Side-chain swaps in a nanobody against a BACON domain-containing protein

The starting design is a nanobody that sits across several strands and loops of its target, a BACON domain-containing protein from Weeksellaceae. All structures and outcomes here are model predictions, and experiments might show different effects on binding.

Target: MNFTLPLIASIAILSVFSSCKEREEDPNESLSVAFTVQATPGVKIKSVVTQVGTVQSTKFNVPGTTWSSEPQIVNTSQGAVHLASTAEGTGADSRLIVRIFVNGEQKAVDTANGINLMAKTVVDFNK

Starting design: DVQLQASGGGSVQAGGSLRLSCVASQNISRFNVMGWYRQVPGSQRERVALILGDFTDYAGSVEGRFTISRDNAKNSIYLQMNNLKPEDSAVYYCRALSSGDYWGQGTQVTVSS

Folding the sequences together gives this model.
């Protein structure tokens, strides 16, 4: 059965092939993303949570006072990247700093001070 | 496309030093995330050192012995490796990221006891 009339079927087929947004090269941008956590001496980093779009990763009991993610390529279609960390400080001057780098530039930062430390930040690719 | 050329590997006795170099075919100022990785046959490639802006981070096994550095004028990054140990023997790869992910061909480091 030829339900594709020459004129109507041609227009519909061309529109599907030509106008299919999913077949274009991705209009979204690929960027490098890295997450870092730094703390002052004596601080115990209890957790680091990263989220890329809907995918979340958690690390517990991070040794030392610095941590960094494996740098990764992220497409802006993922919407946002999030970073959160908790830590236990030794006194009022203890600090916890979380940063998100996009293409090697710091785009987001948060700092916490004290004994019960929580810091979190986000980069939203859509603003 | 960008080409990365790693060099400076070789054989050295334990306790010795080597300096690895990685030269880019294009201006590396466009690559803000760079690093050194190493691989022993039969194992996964592991990150050795990372540099991004003023932030550097090292694998625990090399901390205090290795130093990553960057010289944009020479289109190069370096890995200064001091107090080398037999377990540092591997092929070392440089990596650069921006919107793309680029790897050098690697340079062999062999540390004999």
């Amino acid at each position: 059965m030829n339900f594709t009339l020459p004129l109507i079927a041609s227009i519909a087929i061309l529109s599907v092939f030509s106008s299919c947004k999913e077949r274009e090269e991705d209009p979204n941008e690929s960027l490098s993303v890295a997450f870092t956590v730094q703390a002052t001496p004596g601080v115990k980093i209890k957790s680091v949570v990263t989220q890329v779009g809907t995918v979340q990763s958690t690390k517990f009991n991070v040794p030392g006072t610095t941590w960094s993610s494996e740098p990764q390529i992220v497409n802006t279609s993922q919407g946002a990247v999030h970073l959160a960390s908790t830590a236990e400080g030794t006194g009022a001057d203890s600090r916890l700093i979380v940063r998100i780098f996009v293409n090697g530039e710091q785009k987001a930062v948060d700092t916490a001070n004290g004994i019960n430390l929580m810091a979190k930040t986000v980069v939203d690719f859509n603003k | 496309d960008v080409q990365l050329q790693a060099s400076g590997g070789g054989s050295v006795q334990a306790g010795g030093s080597l300096r690895l170099s990685c030269v880019a075919s294009q201006n590396i100022s466009r690559f803000n995330v760079m690093g050194w990785y190493r691989q022993v046959p039969g194992s996964q490639r592991e990150r050795v050192a990372l540099i991004l802006g003023d932030f550097t981070d090292y694998a625990g096994s090399v901390e205090g012995r290795f130093t990553i550095s960057r010289d944009n004028a020479k289109n190069s990054i370096y890995l200064q490796m001091n107090n080398l140990k037999p377990e540092d023997s591997a092929v070392y790869y440089c990596r650069a990221l921006s919107s793309g992910d680029y790897w050098g061909q690697g340079t062999q480091v062999t540390v004999s006891s």

Residues are numbered sequentially along each chain, not by an antibody scheme. The binder's framework residues Tyr37 and Arg47, with Arg95 of CDR3, surround the target's Glu70 with hydrogen bonding and salt bridges. Binder Val33, Leu50 and Leu97 gather around the neighbouring target Pro71. In CDR2, Leu52 meets target Phe101, Phe55 lies across the target's strands, and Asp57 hydrogen-bonds to target Ser68. Each round makes one or more swaps in the best design so far, called the parent.

Round 1 makes F55Y in CDR2, where the phenylalanine rests on target Thr36, Gln38 and Ser68. The swap is a predicted gain for binding, and the variant becomes the parent. Tyr55 lies against target Thr36 and Phe101, while binder Gly53 gains a backbone hydrogen bond with target Gly104 and binder Ser99 reaches target Ser30. The hydroxyl has no target partner here, so the benefit may come from a small resettling of the interface.

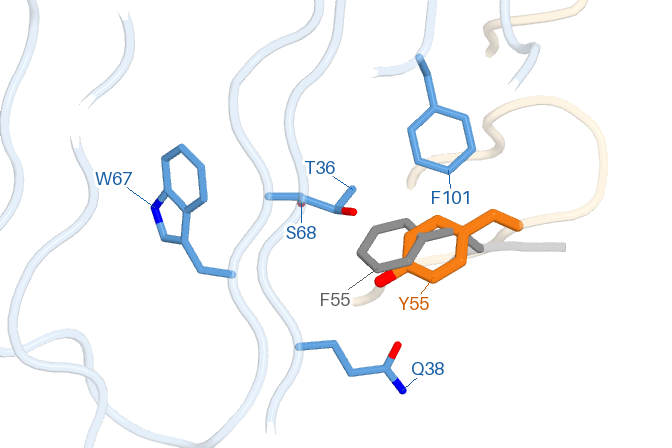
F55Y near target Thr36, Gln38, Ser68 and Phe101, with the old side chain gray, the new one orange and target residues blue. The close-ups each come from a single predicted structure, whose polar contacts are dashed; some don't hold up in repeat predictions, and the text doesn't count them.

Round 2 tries V33T+L50E, replacing CDR1 and CDR2 side chains that both touch target Pro71. Our model suggests that the pair severely hinders recognition of the target, and the parent stays. The variant cannot be placed reliably. Both swaps bring polar atoms to a nonpolar ring, and the glutamate may also be repelled by target Glu70.

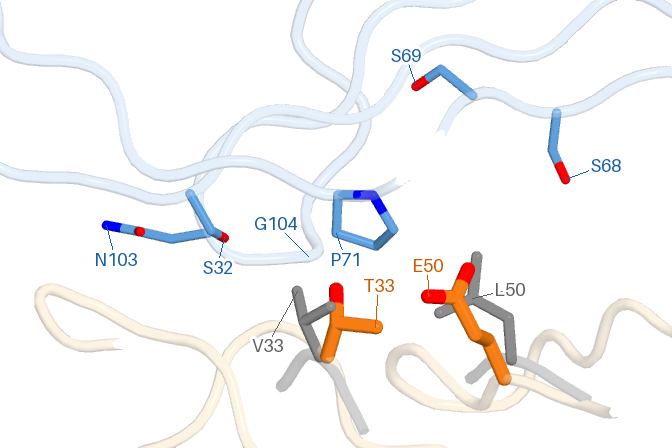
V33T+L50E overlaid on the parent's pose, near target Ser68, Ser69 and Pro71.

Round 3 tests L52F+S99M. Binder Leu52 contacts target Ala34 and Phe101, and Ser99, in CDR3, contacts target Ser30. With these swaps, the binder's predicted hold loosens drastically, and they are dropped. No dependable pose emerges. A phenyl ring may be too bulky for the leucine's space, although the methionine could share the blame.

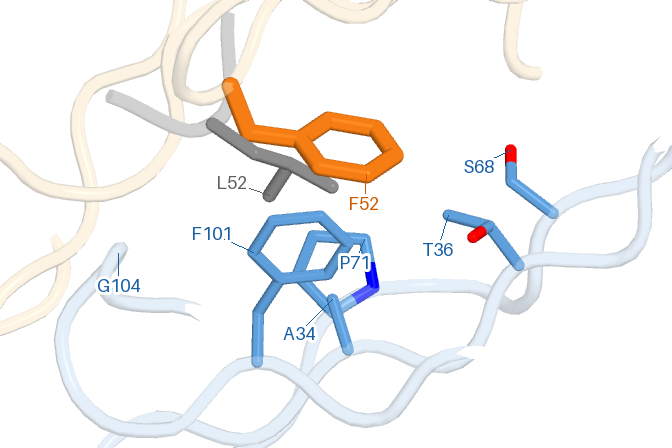
L52F near target Ala34, Thr36, Pro71 and Phe101.

Round 4 combines L52Q+S98Y+S99A. Binder Leu52 and Ser99 sit as before, and Ser98 only grazes target Leu31, Ser32, Ile73 and Asn103. The modelled interface is likely far worse than the parent's, which is retained. Its geometry is uncertain, but a polar amide would plausibly be a poor partner for target Phe101, and tyrosine may crowd the CDR3 loop.

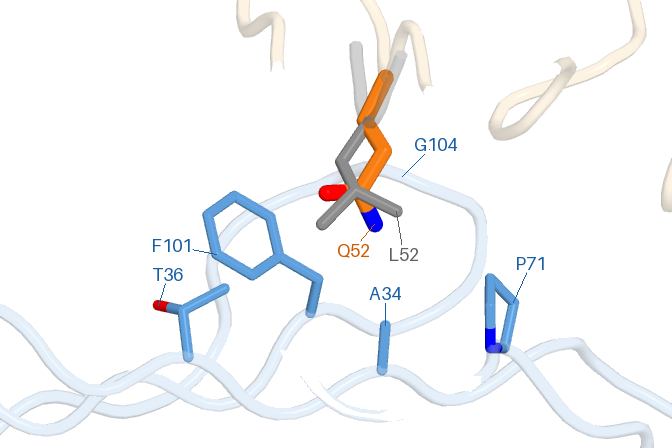
L52Q overlaid on the parent's pose, near target Ala34, Pro71 and Phe101.

Round 5 makes S98G alone, removing the side chain from that lightly touching CDR3 position. Benchmarked against the parent, the variant ranks lower for predicted binding and is set aside. Gly98 brushes the same target residues, but binder Ser99 loses target Ser30. Glycine may make the loop more mobile, at a cost that could depend on its neighbours.

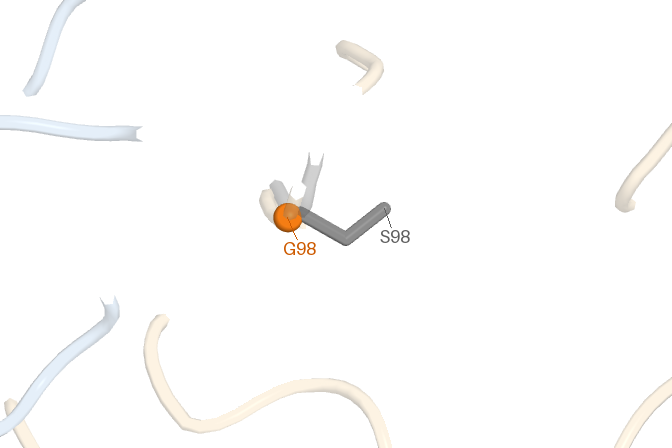
S98G, with no target residue close enough to be drawn.

Round 6 brings together N32D+G53Y+Y55F. Binder Asn32, in CDR1, hydrogen-bonds to the backbone of target Asn103 and touches target Gly104. Binder Gly53 pairs with the backbone of that glycine, and Tyr55 meets target Thr36 and Phe101. The combination greatly weakens predicted binding and is discarded. The model finds no convincing placement. Aspartate lacks asparagine's side-chain donor, and a ring at position 53 could obstruct the close approach of the backbones.

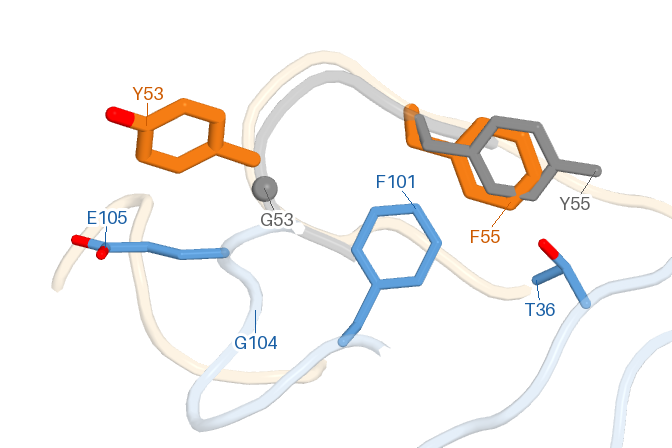
G53Y and Y55F overlaid on the parent's pose, near target Thr36, Phe101 and Gly104.

Round 7 alters CDR2 with L50F+G53Q+Y55L, at residues touching target Pro71, Gly104, and Thr36 with Phe101, respectively. The set is a heavy predicted loss for binding, so the parent stands. Again the pose is unresolved. Added bulk at positions 50 and 53 and the missing ring at 55 are all possible causes.

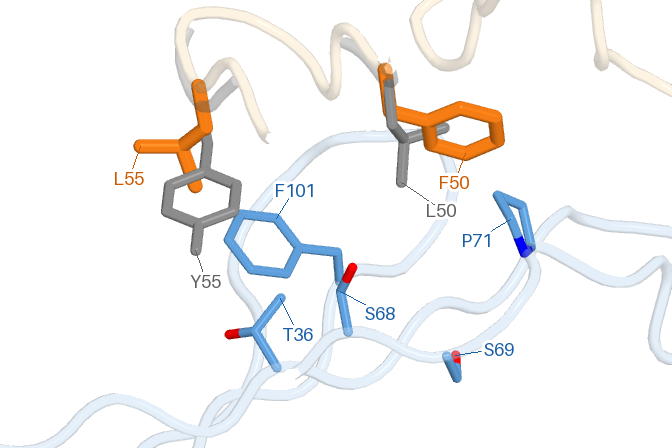
L50F and Y55L overlaid on the parent's pose, near target Thr36, Pro71 and Phe101.

Round 8 makes L52I, reshaping the side chain that lies against target Ala34 and Phe101. Our model suggests that this greatly enhances recognition of the target, and the variant becomes the parent. Ile52 contacts target Phe101 and Gly104. Binder Tyr55 leaves Phe101 to touch target Gln38 and hydrogen-bond to target Ser68, whose backbone now also bonds to binder Asp57. The contacts made by binder Gly53 and Ser99 in round 1 disappear. Isoleucine keeps leucine's size and nonpolar character but branches nearer the backbone, which may seat CDR2 better along the target's strands.

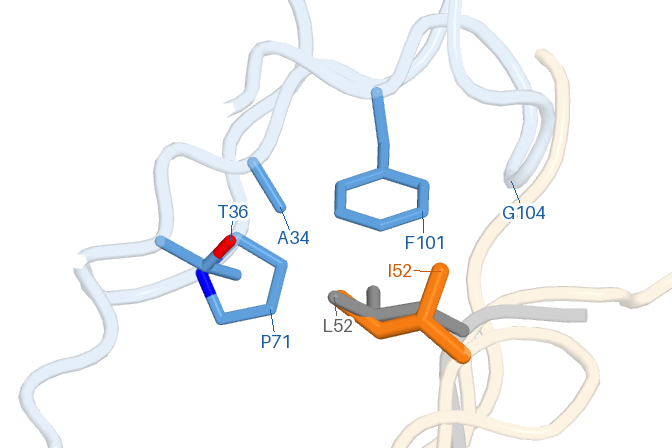
L52I near target Ala34, Pro71, Phe101 and Gly104.

Round 9 tries D57S+R95K. Binder Asp57 touches target Thr66 and hydrogen-bonds to Ser68, while binder Arg95 forms a salt bridge with target Glu70 and bonds to the backbone of Pro71. With these swaps, the modelled hold slackens sharply, and neither is kept. No trustworthy pose remains. Serine may be too short to stand in for aspartate, and lysine, although still positive, lacks the broad guanidinium group that can serve several acceptors at once.

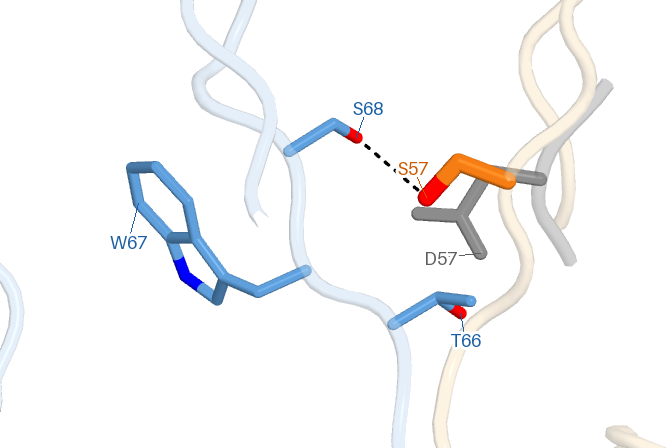
D57S near target Thr66, Trp67 and Ser68.

Round 10 tests Y55E, where the tyrosine covers target Thr36 and Gln38 and hydrogen-bonds to Ser68. The predicted interface is likely much poorer than the parent's, and the tyrosine stays. Glu55 makes no lasting contact. Binder Arg47 and Asp57 lose their bonds to the backbone of target Ser68, and binder Ile52 loses target Gly104, although binder Asn32 and Leu97 pick up contacts. A flexible, charged side chain apparently cannot replace a flat ring on this strand surface.

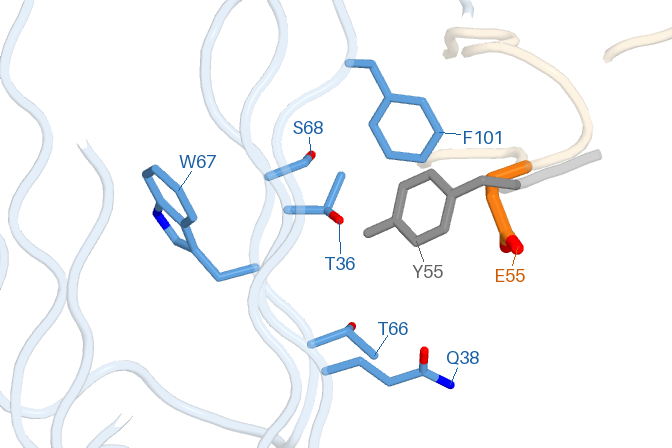
Y55E near target Thr36, Gln38, Ser68 and Phe101.

Round 11 combines Y55F+L97S+S99R. Binder Tyr55 sits as just described, Leu97 contacts target Ser32, Pro71 and Gln72, and Ser99 skims target Ser30, Leu31 and Ile73. Set against the parent, the variant ranks lower for predicted binding and is not kept. Phe55 still covers the strands but cannot hydrogen-bond to target Ser68. Ser97 bonds to target Ser32 while giving up Pro71, and Arg99 forms a salt bridge with target Glu29. The new polar contacts seem not to repay what is lost.

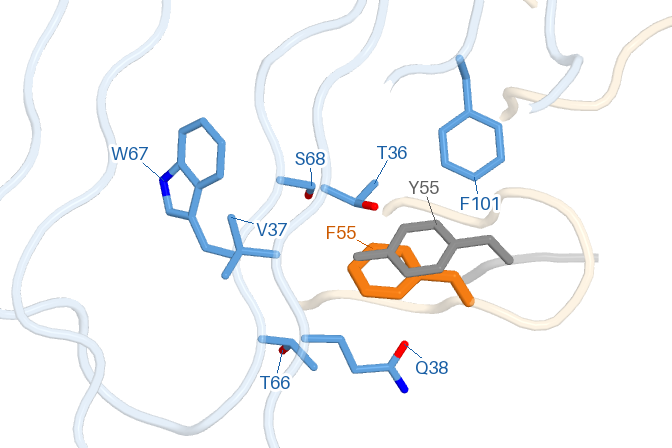
Y55F near target Thr36, Gln38, Thr66 and Ser68.

Round 12 makes F31Q+L97V. Binder Phe31, in CDR1, has no stable target contact, and Leu97 spans target Ser32, Pro71 and Gln72. The pair improves predicted binding and is carried forward. Gln31 reaches target Asn103 and Val97 keeps Pro71, while binder Asn32 loses target Gly104. An amide may suit the polar loop better than a phenyl ring, and valine preserves nonpolar contact with the proline, but their contributions cannot be separated.

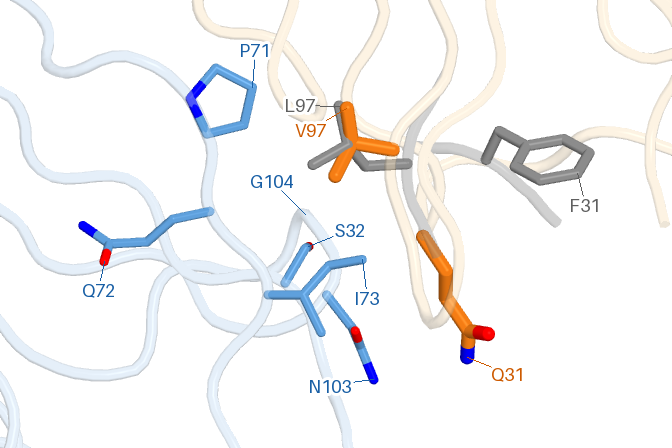
F31Q+L97V near target Ser32, Pro71, Gln72 and Asn103.

Round 13 tries V33E+V97A, changing binder valines that both rest on target Pro71. This is a large predicted loss for binding, and the parent is unchanged. The model cannot settle on a pose. Placing a charge beside the proline while trimming its nonpolar cover probably undermines the patch.

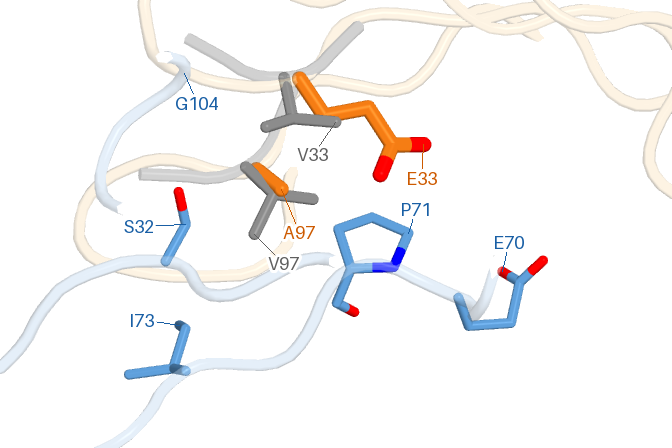
V33E+V97A overlaid on the parent's pose, near target Glu70, Pro71 and Ile73.

Round 14 tests I52L+Y55S. Binder Ile52 touches target Phe101 and Gly104, and Tyr55 contacts target Thr36, Gln38 and Phe101 while bonding to Ser68. Our model suggests that the pair strongly impairs recognition, and it is dropped. Of these partners, both new residues keep only Phe101, and binder Asp57 loses a hydrogen bond to target Thr66. Serine offers a hydroxyl without tyrosine's reach or surface, and the return to leucine probably adds to the cost.

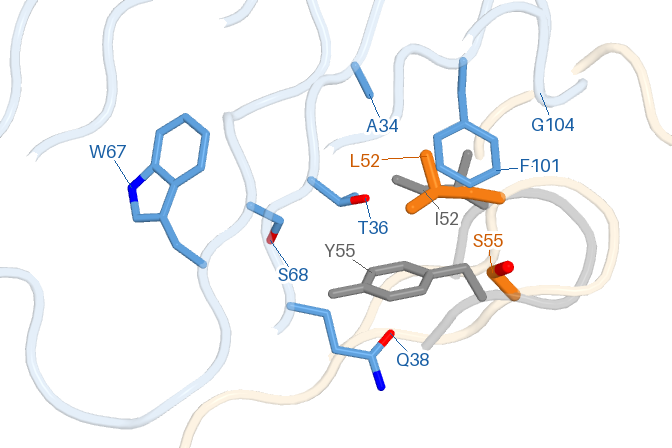
I52L+Y55S near target Thr36, Gln38, Ser68, Phe101 and Gly104.

Round 15 combines V33A+S98G+S99K. Binder Val33 touches target Pro71, Ser98 now shares a backbone hydrogen bond with target Ser32, and Ser99 lies loosely by target Ser30 and Ile73. With these swaps, the predicted hold tightens, and the variant becomes the parent. Ala33 retains the proline, Gly98 and Lys99 make only glancing contact, and the backbone bond to target Ser32 now comes from binder Val97. The contacts do not clearly explain the gain. Since S98G alone did worse in an earlier parent, its effect may depend on context, or the other swaps may outweigh it.

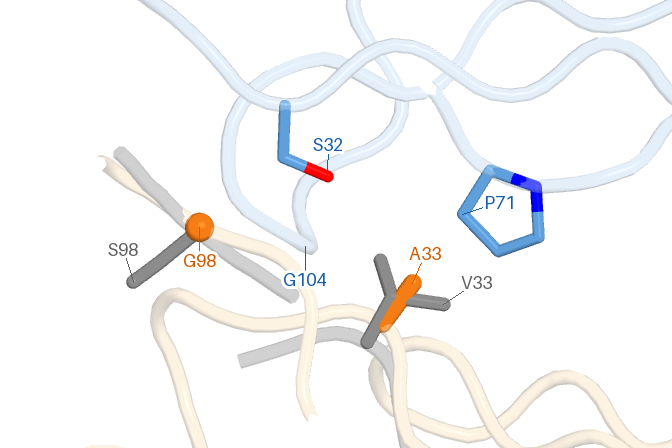
V33A and S98G near target Ser32, Pro71 and Gly104.

Round 16 makes D57L+V97R+G98L. Binder Asp57 hydrogen-bonds to target Ser68, Val97 bonds to target Ser32 and contacts Pro71 and Gln72, and Gly98 grazes target Leu31, Ser32 and Ile73. The computed interface is likely far inferior to the parent's, so the swaps are rejected. No reliable pose is found. Leucine's side chain cannot accept aspartate's hydrogen bond, and the larger CDR3 residues may not fit.

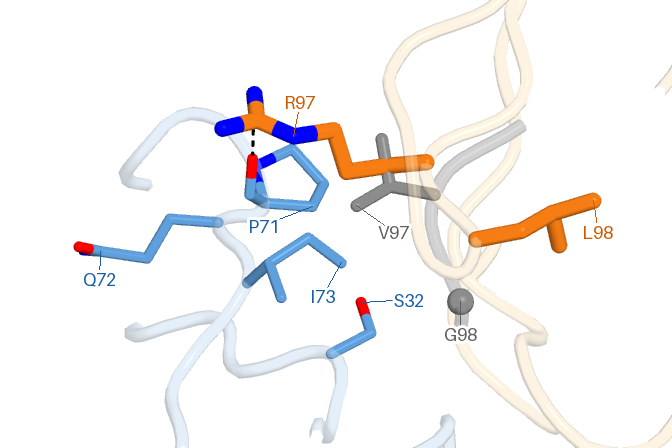
V97R and G98L overlaid on the parent's pose, near target Ser32, Pro71, Gln72 and Ile73.

Round 17 tries V97S+G100A+D101W in CDR3. Binder Val97 sits as before, while binder Gly100 and Asp101 only brush target Ile73. Compared with the parent, the variant ranks far lower for predicted binding and is set aside. Ser97 hydrogen-bonds to target Ser32 but loses Pro71 and Gln72, and neither Ala100 nor Trp101 finds a steady partner. As in round 11, uncovering the proline is a plausible cost, although the other swaps may also disturb the loop.

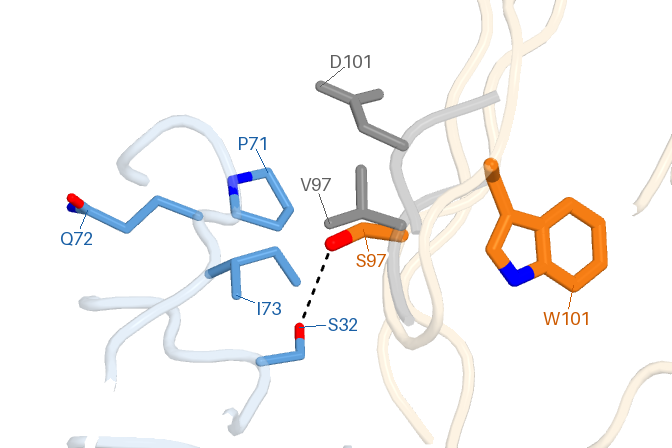
V97S and D101W, with the parent overlaid on the variant's pose, near target Ser32, Pro71, Gln72 and Ile73.

The best design overall is that of round 15, carrying F31Q+V33A+L52I+F55Y+L97V+S98G+S99K. Its predicted binding is far better than the starting design's, and its interface is modelled with confidence.

Final design: DVQLQASGGGSVQAGGSLRLSCVASQNISRQNAMGWYRQVPGSQRERVALIIGDYTDYAGSVEGRFTISRDNAKNSIYLQMNNLKPEDSAVYYCRAVGKGDYWGQGTQVTVSS

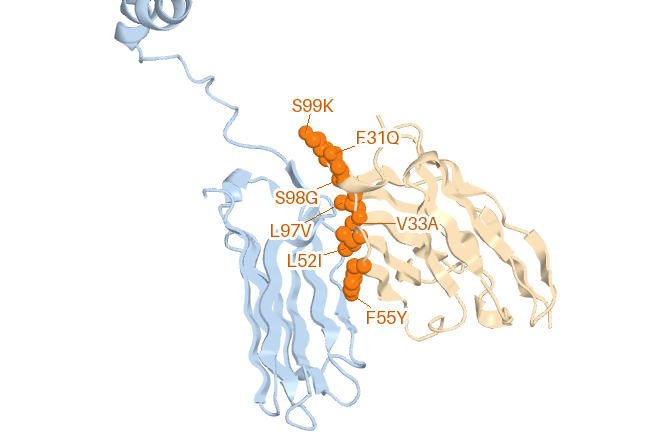
The final complex, with the target pale blue, the binder pale orange and the side chains that differ from the start as orange spheres.

Against this target, the predictions favor a polar anchor beside a compact nonpolar patch. Binder Tyr37, Arg47 and Arg95 engage target Glu70 in both the starting and final designs, and binder Asp57 bonds to target Ser68, although none of these positions was changed alone. Around target Pro71, the favored binder residues are nonpolar and modest in size: alanine or valine at 33, leucine at 50, and valine or leucine at 97. The clearest evidence lies in CDR2, where single swaps favor isoleucine over leucine at 52, against target Phe101 and Gly104, and tyrosine over phenylalanine or glutamate at 55, across target Thr36, Gln38 and Ser68.

The predictions disfavor losing the ring at binder position 55. Less certainly, because the swaps came in groups, they disfavor polar or charged side chains against target Pro71, added bulk at binder positions 50, 52, 53 and 98, and replacement of binder Asp57 or Arg95. A new hydrogen bond or salt bridge at the edge does not appear to compensate for lost contact at the centre.